Designing an antibody Fv against cold shock protein 2

The target is bacterial cold shock protein 2: MQTGTVNRFNKIKGYGFITADTDGKEVFVHFSQVQTQGYKELKEGQRVSYILEHGDRGEFATQVKVID

The starting binder, with its heavy (HC) and light (LC) chains each numbered sequentially: VH: EVQLVESGGGLVQPGGSLRLSCAASGFNINMLEMHWVRQAPGKGLEWVASIELHSGEASYADSVKGRFTISADTSKNTAYLQMNSLRAEDTAVYYCARTGFIQNSEGKAVLTIDYWGQGTLVTVSS VL: DIQMTQSPSSLSASVGDRVTITCRASQSISNKLAWYQQKPGKAPKLLIYSASYLLSGVPSRFSGSRSGTDFTLTISSLQPEDFATYYCQQHLSPPTFGQGTKVEIK

This is the structural model for those sequences.
Amino acid sequence: MQTGTVNRFNKIKGYGFITADTDGKEVFVHFSQVQTQGYKELKEGQRVSYILEHGDRGEFATQVKVID
Amino acid sequence: EVQLVESGGGLVQPGGSLRLSCAASGFNINMLEMHWVRQAPGKGLEWVASIELHSGEASYADSVKGRFTISADTSKNTAYLQMNSLRAEDTAVYYCARTGFIQNSEGKAVLTIDYWGQGTLVTVSS
Amino acid sequence: DIQMTQSPSSLSASVGDRVTITCRASQSISNKLAWYQQKPGKAPKLLIYSASYLLSGVPSRFSGSRSGTDFTLTISSLQPEDFATYYCQQHLSPPTFGQGTKVEIK
């Protein structure tokens, strides 16, 4: 379980990036991994928790929750 | 490991139809954009179609609008290109490709086409 | 759509030469440009993304730069395996490619 801040999120394309608290690296997030009611979207500046996963060219987040 | 494997190419007569498949592994296609890019013999790369699966929106090059349809079956992790009313000028190797994310040396992530399949040949000839 | 004008269309060079290939975008694309290498009978291979970042595993003799809407791929000392066709591609949307530059043995 890690925490970070939403850097940017494209509502139309349904993905964005989280700036990780641990090292400041950008972690990919897809809307399908967001655990919120209604439309699964994030806003720039939101605080989130997530599970860090490793892709072949970058890290991505699963089980993303807003924690403000 | 990311892999894209195209299939369904072959010889077809003008006016005919063909359906190409792009089986993806090592990633989930519903999280990224998928593209078809073609290359006629001895020619350069030409973008054909893209699908963005979150919105379901597809886009097409003018040369194929109304004749080609890009689609995907997320349960099979596979993208498709339905090609109708084929013409001789559609003869090409057809590549599928993805837009992926890459974390650079500064820890920033960007989106670009980063993986390609090996292509499948479509020949439109009498 | 954003047009990419790539030059030259071909060039001849010797092993060890410095090679420069340029692309010009028809409008501002920020740094949203990639460079691909393609050898005969093979799929394109990504070399450079975001104008200047080398993909992991790409030799350091390859470099990319941007000045406004002008983008340059440079090979500092050409090697035998570098004889190929190179394409620029803007990745803003929808993707469009330069016409290609064939690098041949002199």

Every structure and outcome here is a computed prediction, and none has been measured in the laboratory.

Problem. LC Leu55 rests against target Arg57. How would LC L55P change the interaction with the target?

Solution. It is predicted to weaken it, so the starting design stays. Proline only grazes Arg57, and HC Gln103 loses contact with target Lys25. Leucine probably offers the arginine a better surface to lie against.

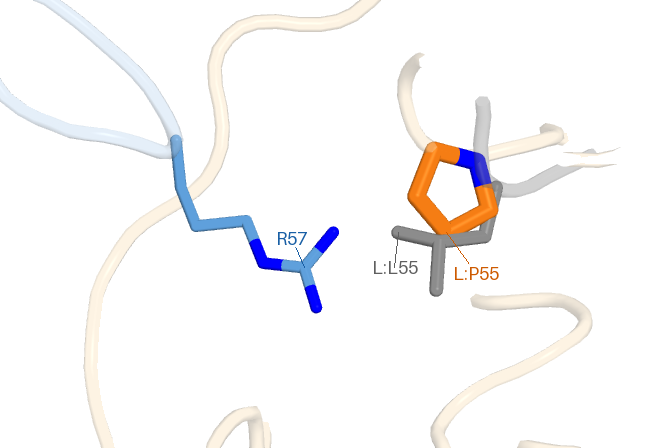
LC L55P near target Arg57, with the old side chain gray, the new one orange and target residues blue. These views use one predicted model apiece and draw its polar contacts as dashes; the text goes by what most predictions agree on, which may be fewer bonds.

Problem. HC Asp114 brushes target Arg57, which LC Leu55 also contacts. Does combining HC D114S with LC L55G sacrifice binding strength?

Solution. Yes, predicted strength is sacrificed, and both are dropped. The serine forms a backbone hydrogen bond with Arg57, but the glycine makes no lasting contact. HC Tyr115 loses its hydrogen bond to Arg57, and HC Leu111 leaves target Phe17. Either substitution could be responsible.

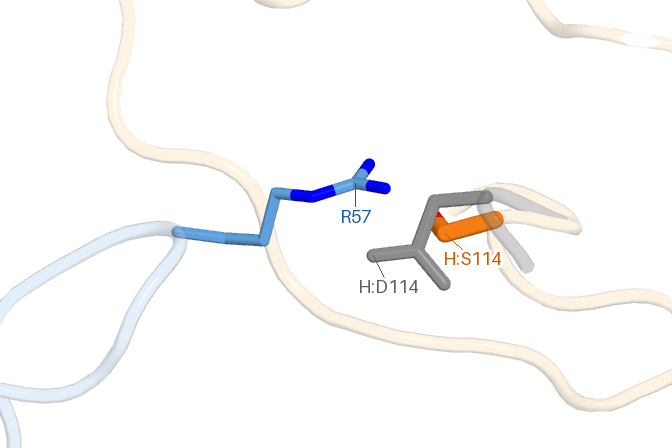
HC D114S beside target Arg57.

Problem. HC Gly100, in the third heavy-chain binding loop (CDR-H3), has no consistent target contact. Does HC G100N improve affinity?

Solution. Yes, predicted affinity improves, and this mutant becomes the best design so far. Asparagine only skims target Asp56 and Arg57, while HC Tyr115 loses hydrogen bonds to both and HC Arg98 nears the similarly charged Arg57. These contacts do not explain the gain.

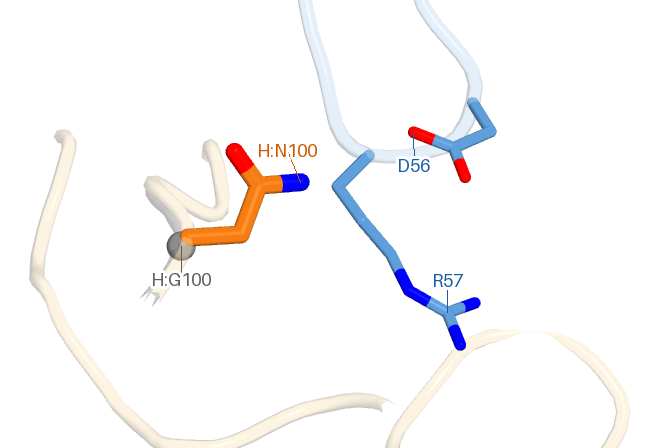
HC G100N with target Asp56 and Arg57.

Problem. HC Leu111, in CDR-H3, lies against target Tyr15. Is HC L111E a neutral change as far as binding goes?

Solution. No, it is predicted to be highly detrimental, and leucine stays. The binder cannot be placed reliably, so its new contacts are unknown. Glutamate's long side chain may hold its charge where it finds no suitable partner.

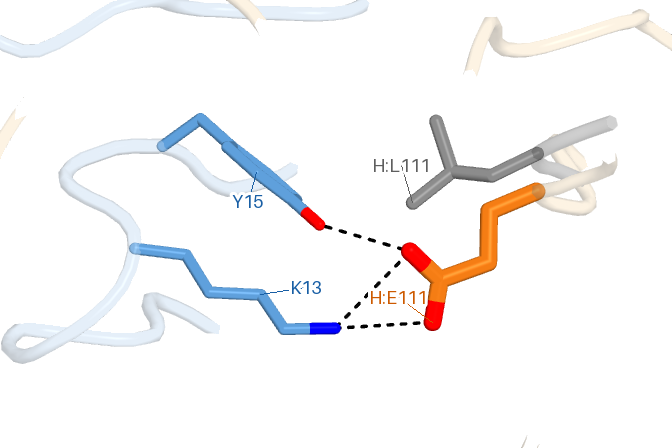
HC L111E with target Lys13 and Tyr15.

Problem. HC Ile102, also in CDR-H3, leans on target Arg57. How does predicted affinity change with HC I102Y?

Solution. Predicted affinity falls sharply, and the mutant is discarded. No dependable bound arrangement emerges. Tyrosine often pairs well with arginine, but its ring may be too large here.

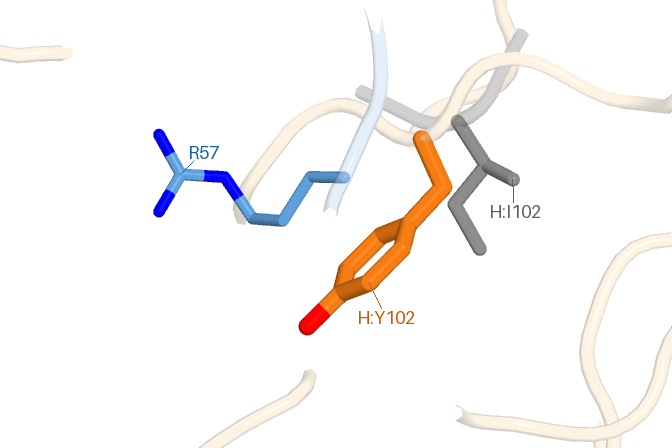
HC I102Y next to target Arg57.

Problem. HC Phe101 nestles among target Phe17, Phe28, Gly58, Glu59 and Phe60. HC Ala109 touches Phe17 and makes backbone hydrogen bonds with target Arg8 and Glu26. Is HC F101S with HC A109K likely to strengthen binding?

Solution. No, it is expected to weaken it greatly, and neither is kept. The modelled complex is too uncertain to show contacts. Removing a ring from the aromatic patch and adding a long, charged side chain beside it could each be costly.

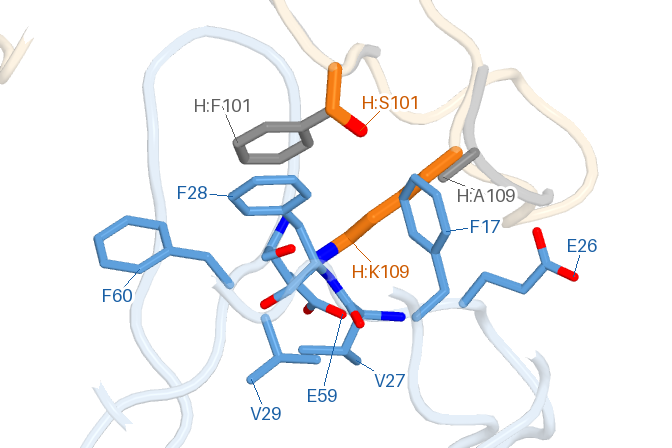
HC F101S and A109K overlaid on the earlier design's pose, with target residues including Phe17, Glu26, Phe28 and Phe60.

Problem. HC Ala109 still meets target Arg8, Phe17 and Glu26. How would HC A109S change the interaction?

Solution. The prediction is that it likely wouldn't change it, so alanine stays. Serine preserves those contacts and adds a hydrogen bond to the Glu26 backbone, while HC Phe101 loses touch with target Glu59. The new bond may only repay the cost of taking the hydroxyl out of water.

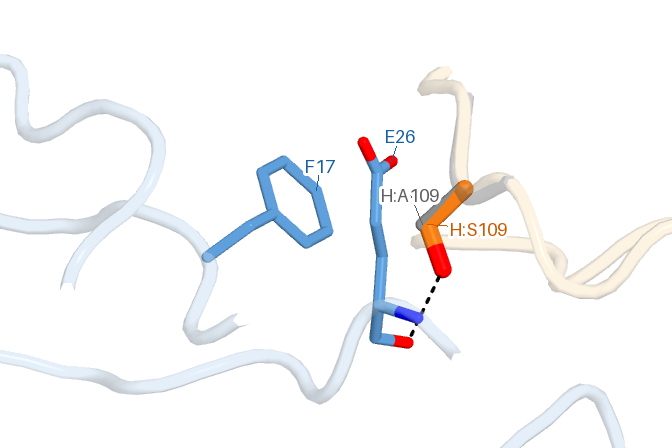
HC A109S with target Phe17 and Glu26.

Problem. HC Val110, in CDR-H3, makes no sustained contact with the target. Does HC V110T sacrifice binding strength?

Solution. No, computed strength improves, and V110T joins G100N in the best design so far. Threonine makes no sustained contact either, but HC Asp114 now presses against target Arg57. The effect is probably indirect, with a polar side chain of similar shape helping to position the loop.

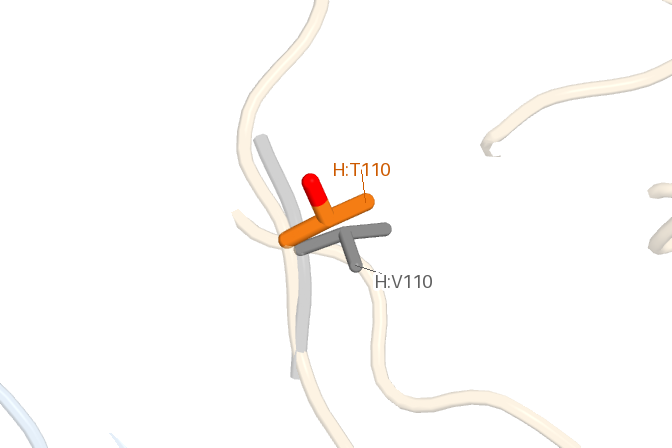
HC V110T, with no target residue close enough to draw.

Problem. HC Gly107 shares a backbone-to-backbone hydrogen bond with Glu26, on a target strand. Does HC G107Y improve affinity?

Solution. No, predicted affinity drops steeply, and glycine is retained. Tyrosine keeps the bond and adds contact with target Lys25, so the contacts do not account for the loss. The loop may need a backbone shape that glycine adopts more easily.

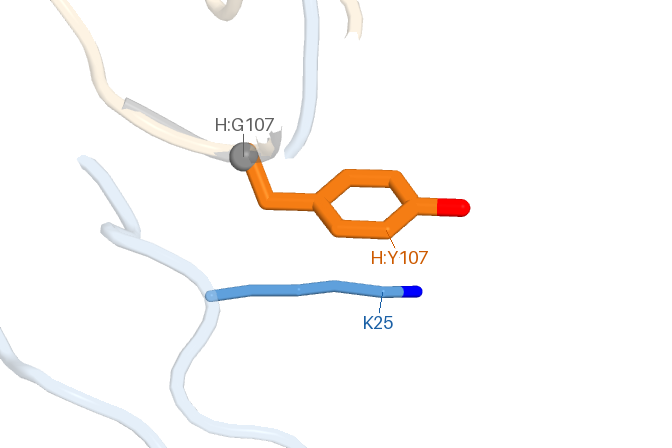
HC G107Y beside target Lys25.

Problem. HC Asp114 now holds target Arg57 through a salt bridge, a backbone hydrogen bond and close packing, and LC Leu55 touches the same arginine. Is HC D114K with LC L55Y neutral for binding?

Solution. No, the pair is modelled as very detrimental and is set aside. Lysine merely grazes target Asp56, tyrosine finds no stable contact, and HC Ile102 and HC Gln103 also lose hold of Arg57. Reversing the charge beside that arginine is a plausible cause, though replacing the leucine may contribute.

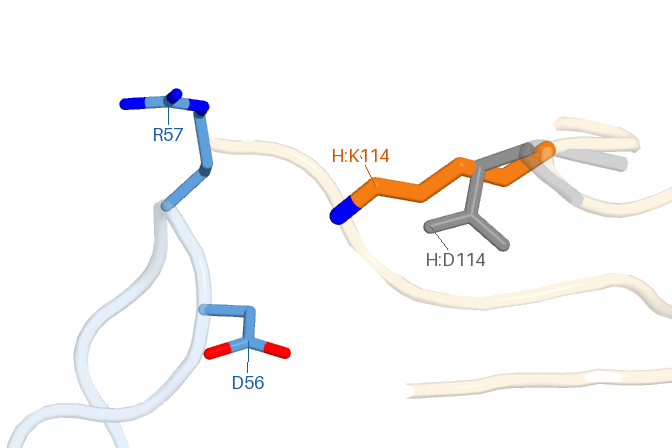
HC D114K with target Asp56 and Arg57.

Problem. HC Ala109 sits against target Phe17, its backbone bonded to target Arg8 and Glu26. What happens to predicted affinity with HC A109F?

Solution. Predicted affinity falls a long way, so alanine remains. The ring reaches target Phe17, Glu26, Val27, Phe28 and Gly58, but the Arg8 bond disappears, as does a hydrogen bond from HC Gln103 to target Glu59. Since serine is tolerated here, the likely trouble is bulk that displaces the loop.

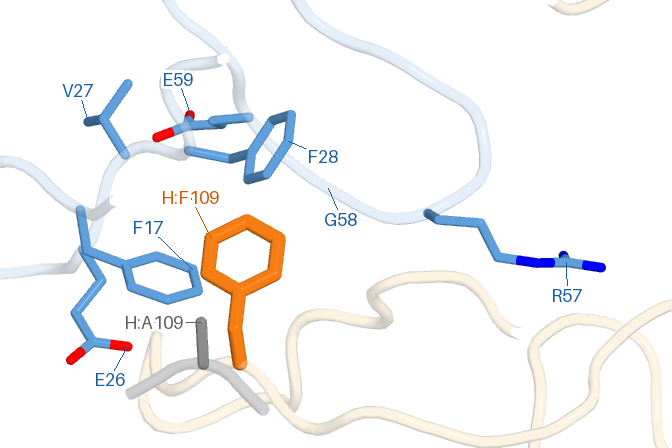
HC A109F among target residues including Phe17, Glu26, Val27, Phe28 and Gly58.

Problem. HC Glu52, in CDR-H2, lies along target Lys13 and forms a salt bridge with it. Is HC E52P likely to strengthen binding?

Solution. Yes, stronger binding is predicted, and E52P is carried forward. Proline gives up the salt bridge but still touches Lys13. HC Glu33 settles against target Lys13 and Tyr15, and HC Ser55 gains a backbone-to-backbone hydrogen bond with target Ile12. Proline may shape the loop for these contacts, outweighing the packing lost by HC Leu32 and HC Ile102.

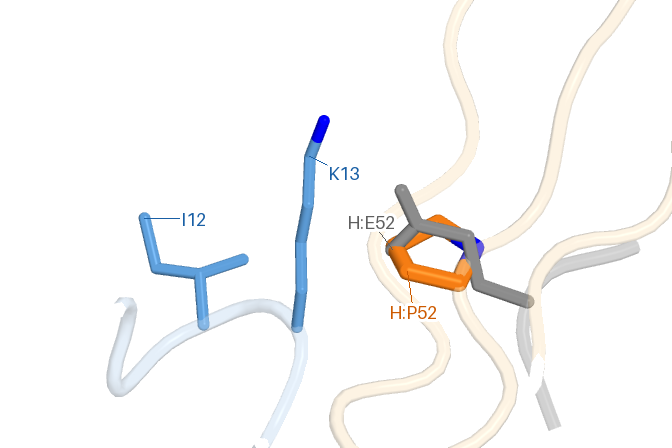
HC E52P with target Ile12 and Lys13.

Problem. HC Pro52 contacts target Lys13, and HC Ile102 now only brushes target Arg57. How would HC P52L with HC I102G change the interaction?

Solution. It is predicted to weaken it severely, and neither substitution is adopted. Both new residues keep much the same contacts, but HC Ser55 loses its hydrogen bonds and packing with target Ile12. Leucine may reshape CDR-H2, or glycine may loosen CDR-H3; this mutant cannot separate the two.

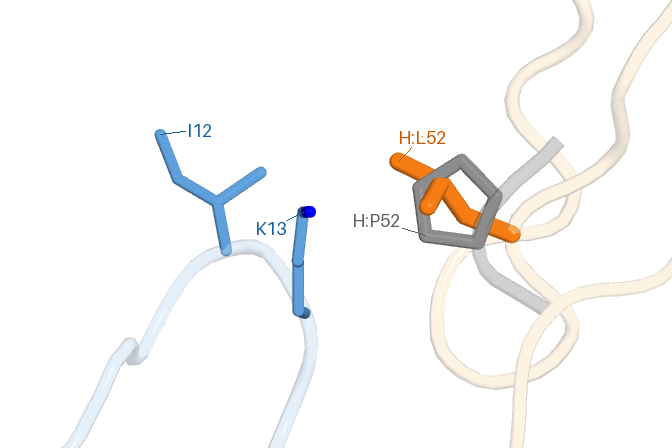
HC P52L with target Ile12 and Lys13.

Problem. HC Leu111 rests on target Tyr15 and Phe17, while LC Ser52 has no regular target contact. Does HC L111D with LC S52K sacrifice binding strength?

Solution. No, predicted strength improves, and both enter the best design so far. Aspartate forms a salt bridge with target Lys13 and hydrogen-bonds to Tyr15 while lying against it. HC Pro52 shifts from Lys13 to target Ile12, and LC Lys52 stays off the target. Being shorter, aspartate may place its charge better than glutamate does. However, neither substitution is tested alone, and the binder has also gained HC V110T and E52P since the glutamate mutant.

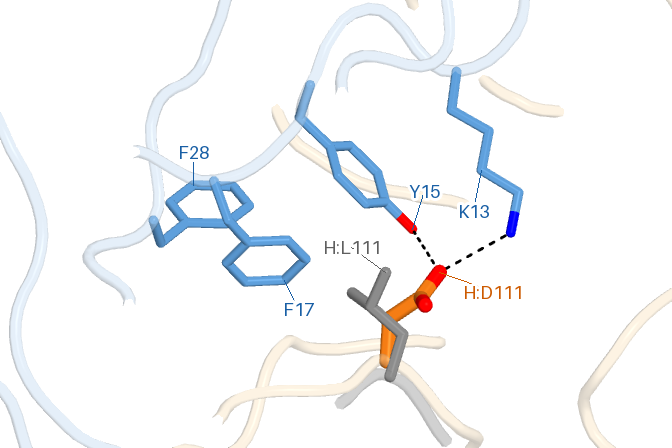
HC L111D with target Lys13, Tyr15, Phe17 and Phe28.

Problem. HC Phe101 contacts target Phe17, Phe28 and the stretch from Arg57 to Phe60. Is HC F101Y a neutral change for binding?

Solution. Yes, it is computed to be about neutral, and phenylalanine stays. Tyrosine keeps most of the packing, loses target Glu59 and hydrogen-bonds to the backbone of target Gly58. The aromatic ring that both share probably does most of the work.

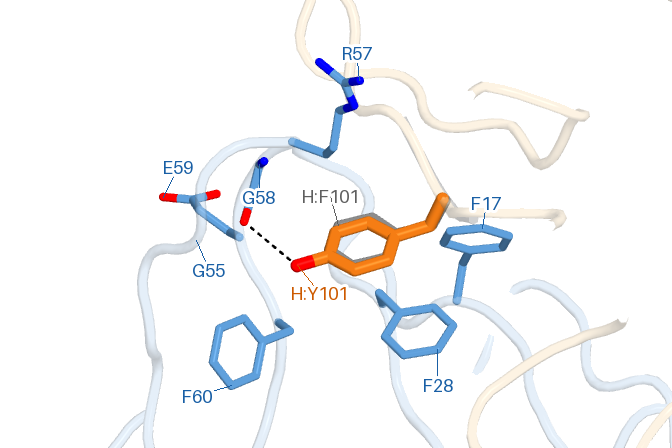
HC F101Y among target residues including Phe17, Phe28, Gly58 and Phe60.

Problem. HC Asn100 skims target Arg57. HC Gln103 hydrogen-bonds with target Glu26, Arg57 and Glu59, and lies against target Gly58 and Glu59. Is HC N100S with HC Q103E neutral as far as binding goes?

Solution. No, it is predicted to be strongly detrimental, and both are rejected. Serine has no lasting contact. Glutamate keeps only the backbone bond to Arg57 and brings negative charge close to Glu59. Repulsion and the loss of glutamine's hydrogen-bond donor are likely causes, although N100S may share the blame.

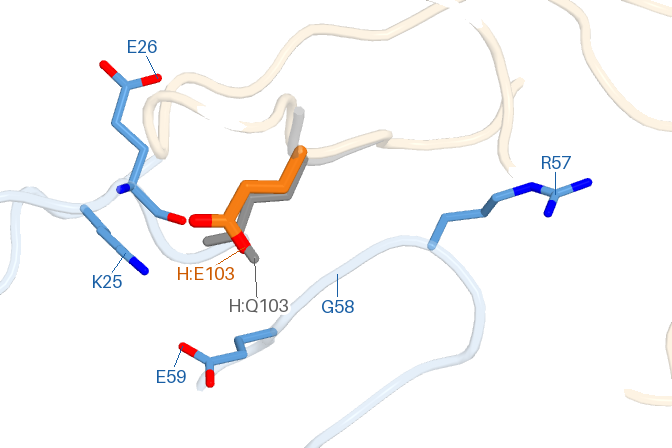
HC Q103E with target Lys25, Glu26, Arg57, Gly58 and Glu59.

The best design overall carries HC E52P, G100N, V110T and L111D with LC S52K. Its interface is modelled confidently, and it is predicted to bind far better than the starting design: VH: EVQLVESGGGLVQPGGSLRLSCAASGFNINMLEMHWVRQAPGKGLEWVASIPLHSGEASYADSVKGRFTISADTSKNTAYLQMNSLRAEDTAVYYCARTNFIQNSEGKATDTIDYWGQGTLVTVSS VL: DIQMTQSPSSLSASVGDRVTITCRASQSISNKLAWYQQKPGKAPKLLIYSAKYLLSGVPSRFSGSRSGTDFTLTISSLQPEDFATYYCQQHLSPPTFGQGTKVEIK

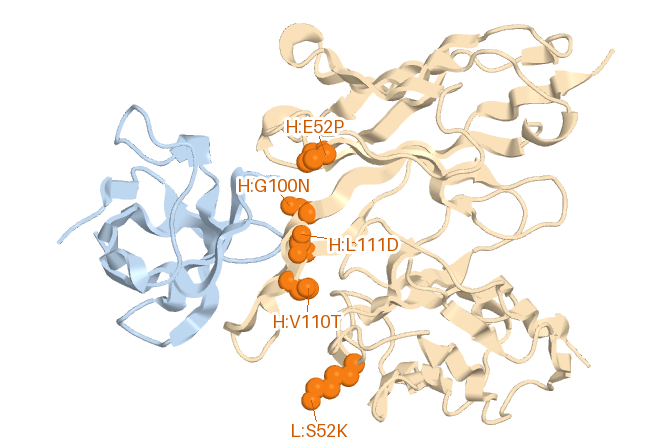
The final complex, with the target pale blue, the binder pale orange and side chains that differ from the start as orange spheres.

Against this target, the predictions favor an interface led by CDR-H3. It has an aromatic ring at HC 101 for target Phe17, Phe28 and Phe60, and a neutral glutamine at HC 103 to hydrogen-bond with target Glu26 and Glu59. Glycine at HC 107 and alanine or serine at HC 109 suit the backbone bonding along Glu26.

Acidic side chains are favored where they meet the target's positive charges: HC Glu33 and HC Asp111 at target Lys13, and HC Asp114, supported by LC Leu55, at target Arg57. HC Pro52, HC Asn100 and HC Thr110 also help, perhaps by shaping their loops.

The predictions argue against large rings at HC 102, 107 and 109, glutamate at HC 111 and proline at LC 55. Paired substitutions also cast doubt on a negative charge at HC 103 and a positive one at HC 114. Extra contacts alone do not ensure better predicted binding.